Client: What surface does this minibinder cover on its target, ribose-5-phosphate isomerase B?

The target sequence is: MIALGADHGGYALKEAIKHYLDAEKTAYKDFGTFDENSVDYAPIAAQVAHFVADGGAELGILCCGTGIGMSMAANKVKGIRAAVCANAYCAEITRHHNNANILCLGGRVISEEQAVEFAKLFLNAPFDGGRHQRRVDEITKIEQGEL

The 94-residue starting binder is: SKQDLRRAKELAEQKLKVLKLIEKWEAAEDGEEIAKETKKNIRKFNRMLENALSKVEDPKMVELYKAIAQYLFDAFAKFVPKDRKRQKRRRARQ

Predicted structure:
């Protein structure tokens, strides 16, 4: 189960990713936006982030103009590790190393084909655990005010 | 197939279990334990759904599995904001 969201700047990327997920028979929930009209990204980021944090979806994908605003907003939700990725290596390795649970993409930064590629890599990569878990735990300590 | 129908039945039963847990969670004043149970059962539903989709024999069954799942996911997505407001009020009292 995958949670999706985009503002108008990421709308085309989100729709391309939906088409890919339909072909893969992957279940998803689309939190909007549903057209290219201007919309605030932060409320959409919050909806997706809360759904992921509360266990409705294992992973989420958020798209805006650059992906940066989505990641800043999503990362305010406890338990969320949102990563902005502009290349295939980062889209995959952030799962393996950072246990990222939300991928953030920019419609002004990457193509629809790249968005599908990065989504595929992100969704199929496991978290490696081990020494990486300790480092993820340090991020959690910061979130809790303990570091 | 007969196995596809069995998996659809199991998904529908798990969906109903989770919906009842959401109802109990919504009714509880302090829902921390019921929230944990609900989230555990949503994760179980998601694993069952992934298994059913990966093993589907009749492509027409994909839409049935997705419809069962969509009903549950919509219900949970609607509930999440209510629980956030309740947790915020509870923390403010502490």
């Amino acid at each position: 189960m995958i949670a999706l969201g985009a503002d108008h700047g990421g709308y085309a990327l989100k729709e391309a990713i939906k088409h890919y997920l339909d072909a893969e028979k992957t279940a998803y929930k689309d939190f909007g936006t549903f057209d290219e009209n201007s919309v605030d990204y932060a409320p959409i980021a919050a909806q997706v982030a809360h759904f992921v944090a509360d266990g409705g979806a294992e992973l989420g994908i958020l798209c805006c103009g650059t992906g940066i605003g989505m990641s800043m907003a999503a990362n305010k939700v406890k338990g969320i590790r949102a990563a902005v990725c502009a290349n295939a290596y980062c889209a995959e390795i952030t799962r393996h190393h950072n246990n990222a649970n939300i991928l953030c993409l920019g419609g002004r930064v990457i193509s629809e084909e790249q968005a599908v590629e990065f989504a595929k890599l992100f969704l199929n990569a496991p978290f490696d655990g081990g020494r990486h878990q300790r480092r993820v735990d340090e991020i959690t300590k910061i979130e809790q005010g303990e570091l | 197939s007969k196995q596809d129908l069995r998996r659809a039945k199991e998904l529908a039963e798990q969906k109903l279990k989770v919906l009842k847990l959401i109802e109990k969670w919504e009714a509880a004043e302090d829902g921390e334990e019921i929230a944990k149970e609900t989230k555990k059962n949503i994760r179980k539903f998601n694993r069952m759904l992934e298994n059913a989709l990966s093993k589907v024999e009749d492509p027409k069954m994909v839409e049935l599995y997705k419809a069962i799942a969509q009903y549950l996911f919509d219900a949970f997505a609607k509930f999440v904001p209510k629980d956030r407001k309740r947790q915020k009020r509870r923390r403010a009292r502490q």

Consultant: It covers a patch of helix, strand and loop. The binder's second helix runs past the target's M1, K25, A27 and G56, while its third lies over the target's F31, H50 and F51. Salt bridges reach the target's D22, K29 and D54. Every structure and outcome here comes from computation rather than measurement.

Client: Does I to M at position 42 loosen the binder's hold?

Consultant: No, the predicted hold becomes far firmer, and this variant becomes the parent. Both side chains reach from the second helix to the target's G56. Glycine leaves its backbone exposed, and flexible, unbranched methionine may settle against it better than isoleucine, though the unchanged partner leaves that uncertain.

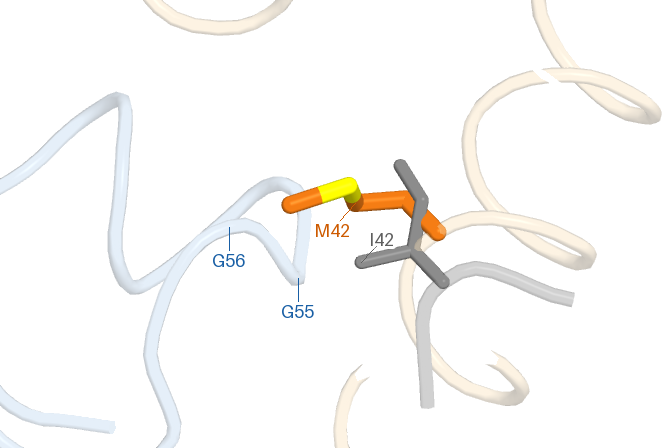
I to M at position 42, with the old side chain gray, the new one orange and the target's G55 and G56 blue. Here and below, any dashes link polar atoms that lie close in one sampled model; the text counts only contacts that most of the models share.

Client: What is the expected effect of F to Y at position 73?

Consultant: It is expected to diminish binding, so the parent stays. In the parent, this third-helix phenylalanine rests against the target's M1 and A27. Tyrosine keeps M1 but trades A27 for K29 and F51, while the binder's L53 meets the target's K25. The added hydroxyl may push the ring into a less suitable position.

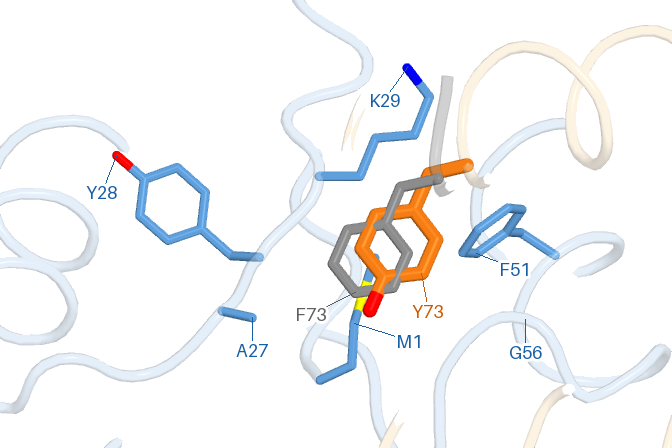
F to Y at position 73, among the target's M1, A27, K29 and F51.

Client: Do M to D at position 42 and F to S at position 73 together gain affinity?

Consultant: No, predicted affinity falls sharply, and the variant cannot be placed reliably on the target. The parent's side chains cover the target's G56, M1 and A27. A charge and a small polar group probably remove that hydrophobic cover, but their shares of the loss cannot be separated.

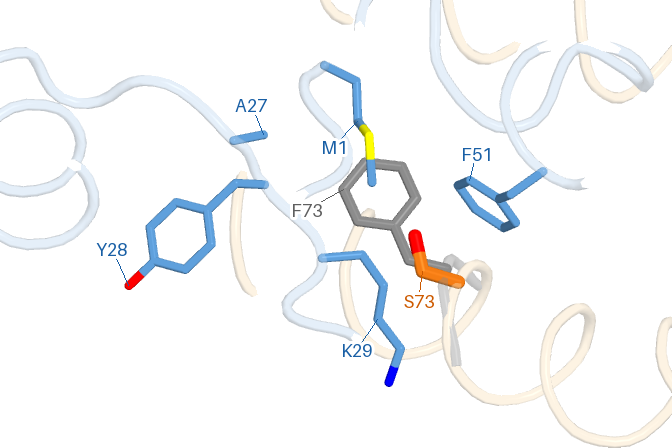
F to S at position 73, overlaid on the parent's pose near the target's M1, A27 and F51.

Client: Do N to D at position 46 and A to S at position 77 improve or spoil binding?

Consultant: They spoil predicted binding badly, leaving no dependable bound arrangement. The parent's N46 touches the target's M1 and hydrogen-bonds to the backbone of G55 and G56, while the parent's A77 sits against the target's F31 and F51. Aspartate cannot donate hydrogen bonds as asparagine does, and serine brings polarity to an aromatic patch. Either could be responsible.

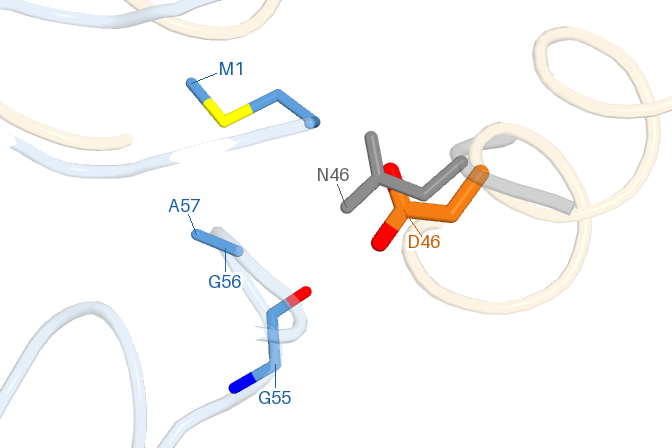
N to D at position 46, overlaid on the parent's pose near the target's M1, G55, G56 and A57.

Client: Would A to M at position 77 help or hurt the interaction?

Consultant: It is predicted to hurt a great deal. Methionine touches the target's F31 and F51 just as alanine does, and the binder's L53 picks up the target's K25. The likely problem is bulk: alanine lets the third helix lie close to those rings, whereas methionine may prop it away.

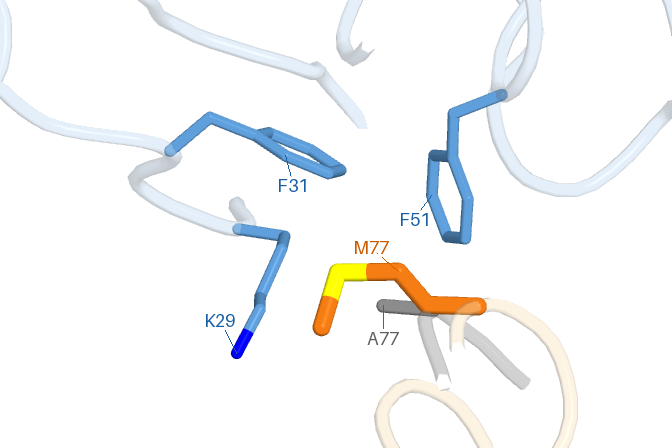
A to M at position 77, beside the target's K29, F31 and F51.

Client: Assess whether R to Y at position 84 damages binding.

Consultant: It doesn't; predicted binding improves, and this variant is the new parent. Arginine, on the third helix, lies against the target's H50, hydrogen-bonds to it and forms a salt bridge with D54. Tyrosine keeps only the H50 packing, and the binder's D83 now lies near the target's D54. An aromatic ring against histidine may outweigh the lost polar bonds.

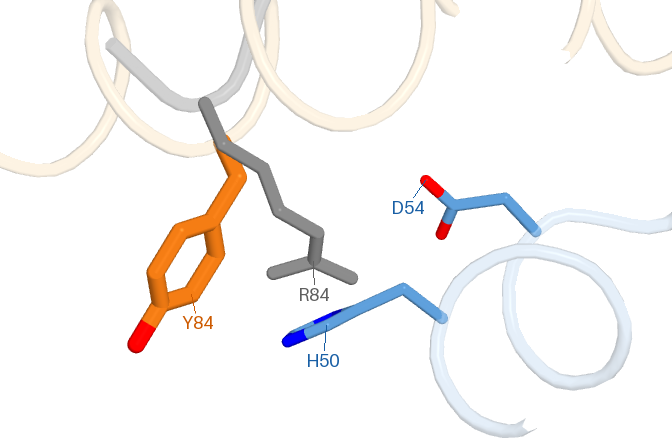
R to Y at position 84, beside the target's H50 and D54.

Client: Does D to N at position 83 reduce the hold on the target?

Consultant: Yes, the modelled hold is greatly reduced. Removing a negative charge beside the target's D54 looks sensible, but asparagine only grazes that residue. The binder also loses K39's salt bridge to the target's D54, and its R43 and N46 let go of the target's G55. This suggests a shift that reaches the second helix.

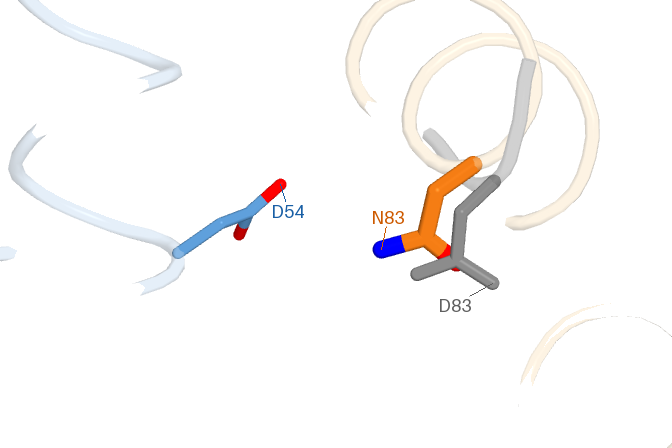
D to N at position 83, beside the target's D54.

Client: What should I expect from V to H at position 80?

Consultant: Expect much weaker binding. Valine nestles against the target's H50 and D54, whereas histidine only brushes D54. The binder's R43 and N46 lose the target's G55, and the binder's D83 moves away from D54. A larger, more polar ring probably fits poorly where the third helix meets the target's helix.

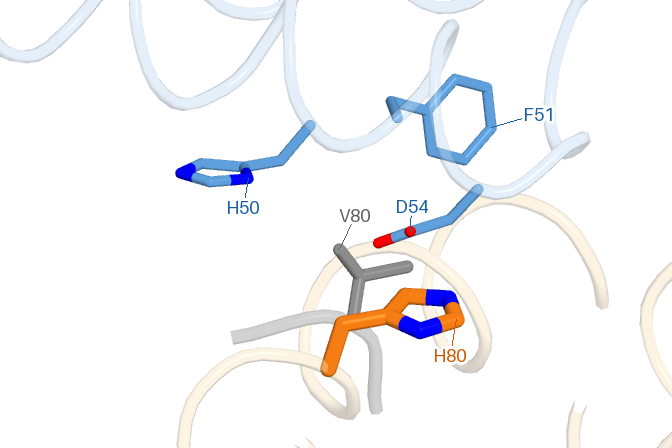
V to H at position 80, beside the target's H50, F51 and D54.

Client: Is F to Y at position 73 with Y to F at position 84 a gain-of-affinity pair?

Consultant: No, it greatly reduces predicted affinity. The binder's Y73 gives up the target's A27 and Y28 for F51, and its F84 no longer holds the target's H50. The binder's E50 gains a hydrogen bond to the target's M1 backbone, but second-helix links to the target's D54 and G55 disappear. The hydroxyl at 84 may matter, although this pair does not isolate it.

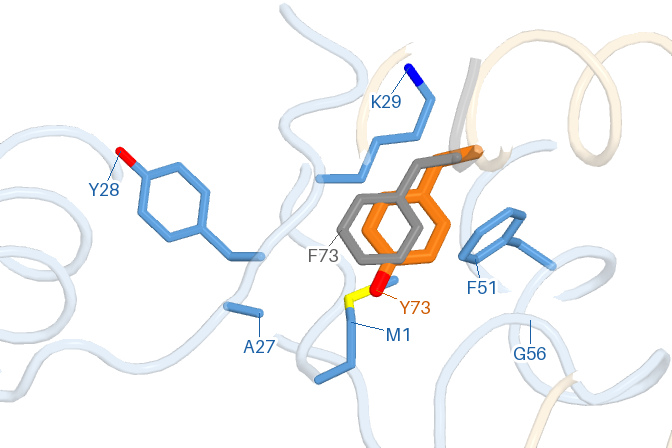
F to Y at position 73, with the target's M1, A27, Y28, K29 and F51.

Client: Do R to M at position 43 and A to S at position 77 tend to improve or spoil binding?

Consultant: They spoil it severely in the prediction. The parent's R43 leans on the target's G55, which methionine scarcely reaches. Serine keeps the target's F31 and F51 but loses K29. The binder's F73 gains the target's F51, and the binder's R91 approaches the target's K78, another positive charge. Lost loop packing or a hydroxyl against aromatic rings could each contribute.

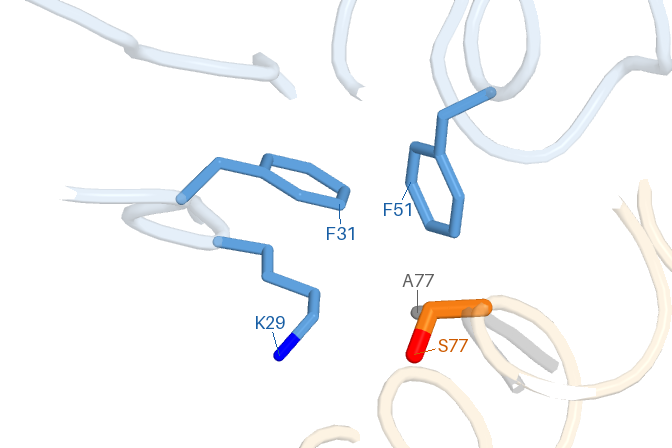
A to S at position 77, beside the target's K29, F31 and F51.

Client: Would L to K at position 16 plus E to D at position 50 help or hurt?

Consultant: They are predicted to help, and both pass into the new parent. Position 16, on the first helix, has no lasting target contact with either side chain. The binder's D50 hydrogen-bonds to the target's M1 backbone, where the parent's glutamate has no steady partner. The shorter side chain may hold its carboxylate in place better, but the gain belongs to the pair.

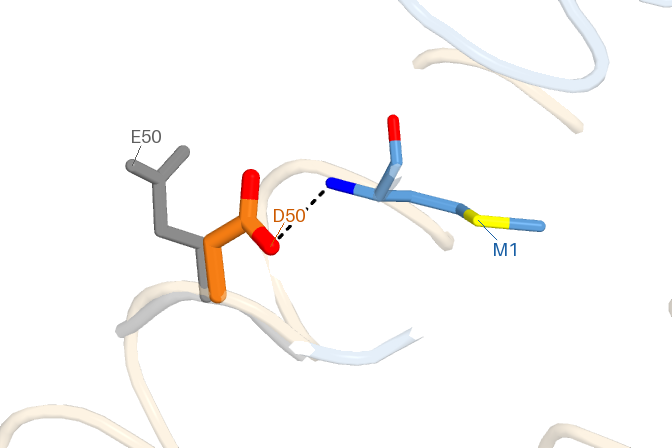
E to D at position 50, beside the target's M1.

Client: Assess whether Q to E at position 3 damages binding.

Consultant: It doesn't; predicted binding is about the same, and the parent is kept. Neither side chain engages the target from the start of the first helix, so the added charge presumably has little to act on.

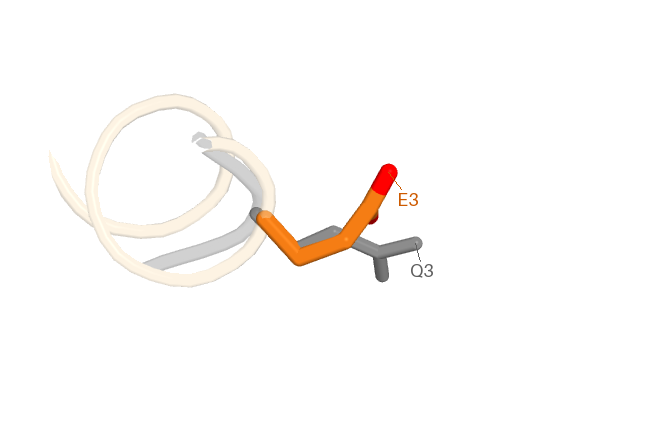
Q to E at position 3, with no target residue near enough to draw.

Client: Does K to E at position 60 weaken the hold?

Consultant: No, the computed hold is essentially unaffected, and the parent keeps lysine. This third-helix position has no stable target partner before or after, which may be why it tolerates a charge reversal.

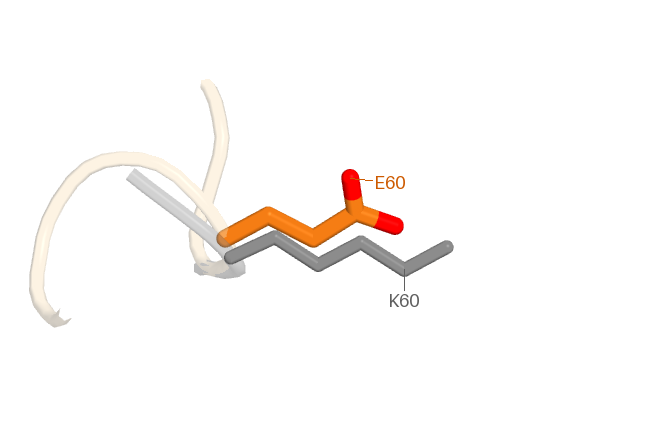
K to E at position 60, with no target residue close enough to show.

Client: What is the expected effect of E to A at position 26 with R to A at position 91?

Consultant: They are expected to diminish binding greatly. Neither position steadily touches the target, yet the binder's R43 and N46 lose the target's G55, and its F73 exchanges the target's Y28 for F51. Direct contacts don't explain this; the mutations may alter how the binder's helices sit together.

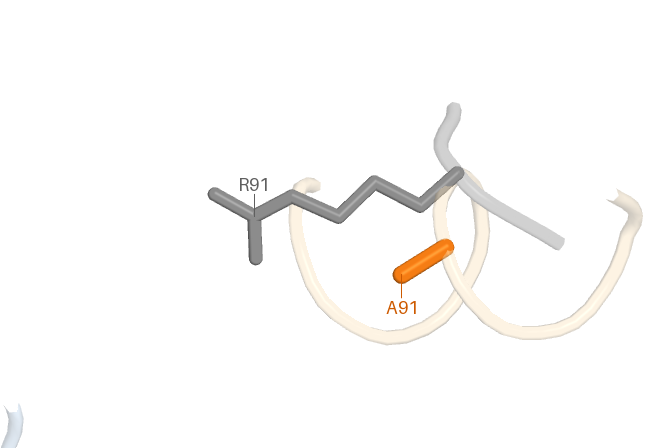
R to A at position 91, with no target residue within drawing range.

Client: On the current parent, is F to Y at position 73 a gain-of-affinity mutation?

Consultant: No, predicted affinity drops steeply. Phenylalanine spans the target's M1, A27, Y28 and K29, while tyrosine touches M1 and F51. The binder's R43 and N46 lose the target's G55, and its D50 loses the bond to the target's M1. Making room for the hydroxyl seems to draw the ring off the target's strand and unsettle the binder's second helix.

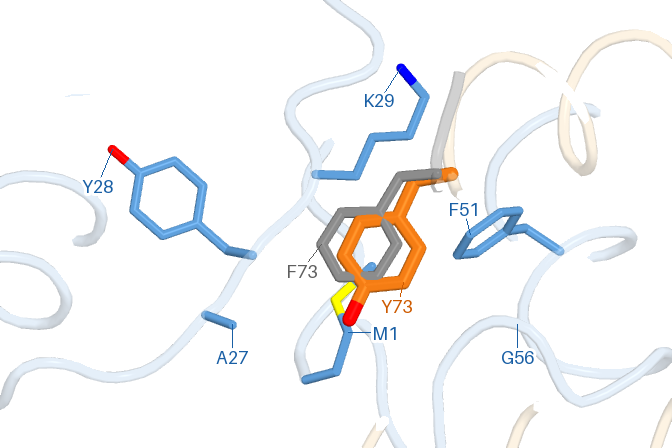
F to Y at position 73, near the target's M1, A27, Y28, K29 and F51.

Client: Does A to G at position 69 improve or spoil binding?

Consultant: It spoils predicted binding. Neither residue holds onto the target, but glycine favors helices less and may loosen the third one. The binder's L53 and V56 gain the target's K25, while its F76 gains the target's G55 and its R43 and N46 lose it.

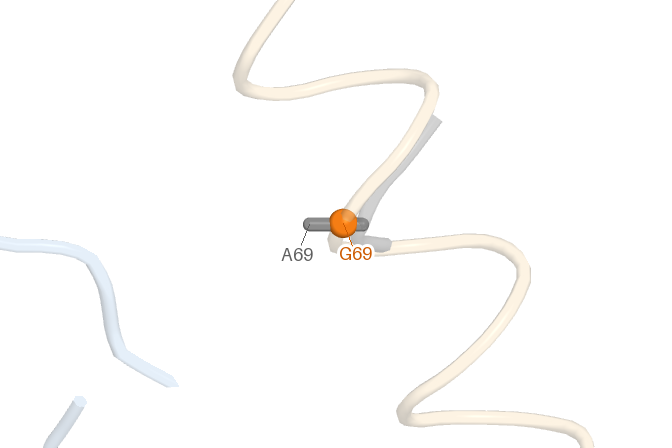
A to G at position 69, with no target residue near enough to show.

Client: Would E to K at position 23 help or hurt?

Consultant: Neither, really, according to the prediction, so the parent stands. Both side chains lack a steady target contact, and the first helix appears to accept either charge here.

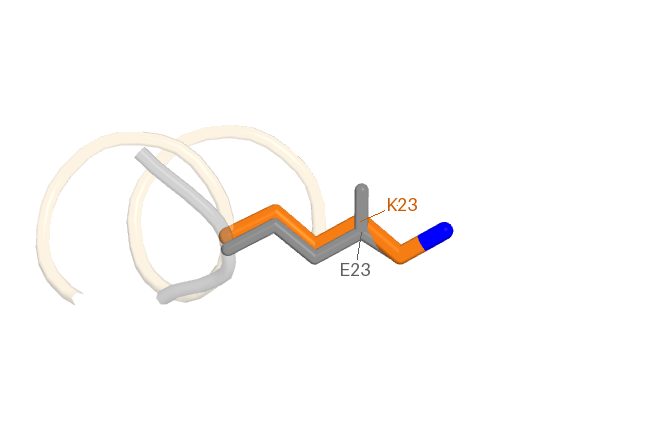
E to K at position 23, with no target residue close enough to draw.

Client: Assess whether E to A at position 26 with Y to K at position 71 damages binding.

Consultant: It does; predicted binding suffers heavily. Neither position has a stable target contact, before or after. The binder's R43 and N46 lose the target's G55, its F73 trades the target's A27 for F51, and its V56 gains the target's K25. A disturbed binder fold is plausible, but neither mutation is tested alone.

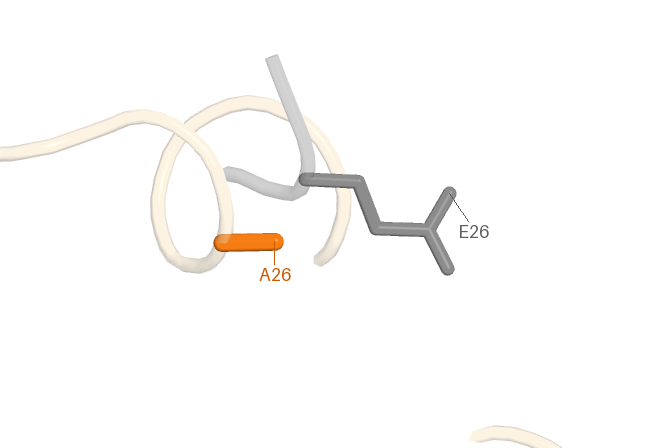
E to A at position 26, with no target residue near enough to appear.

Client: Which design is best overall?

Consultant: The one carrying I to M at position 42, R to Y at position 84, L to K at position 16 and E to D at position 50. It is predicted to bind far better than the start, with a confidently modelled interface.

Its sequence is: SKQDLRRAKELAEQKKKVLKLIEKWEAAEDGEEIAKETKKNMRKFNRMLDNALSKVEDPKMVELYKAIAQYLFDAFAKFVPKDYKRQKRRRARQ

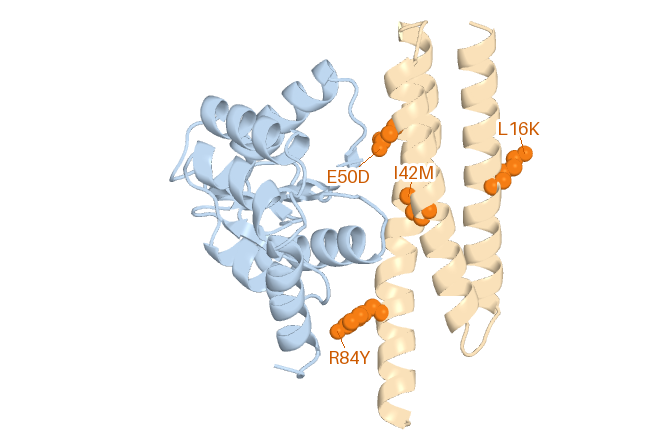
The final complex, with the target pale blue, the binder pale orange and side chains that differ from the start as orange spheres.

Client: What does this target want from a binder?

Consultant: The predictions favor a close fit by two helices. On the binder's second helix, that means flexible methionine at 42 against the target's G56, with arginine at 43 and asparagine at 46 holding the target's G55, a grip many weaker variants lose. Aspartate at 50 reaches the target's M1 backbone and is favored alongside lysine at 16.

On the third helix, they favor phenylalanine at 73, small alanine at 77 against the target's F31 and F51, compact valine at 80, and tyrosine at 84 against the target's H50. The binder's F76 packing and its K39, K66 and D74 salt bridges also remain, though no mutation tests them.

They disfavor a hydroxyl on the ring at 73, bulk at 77, histidine at 80, glycine at 69 and asparagine at 83. Charge changes at 3, 23 and 60 are tolerated, but both pairs involving position 26 fare badly, so lacking a target contact does not make a residue safe to change.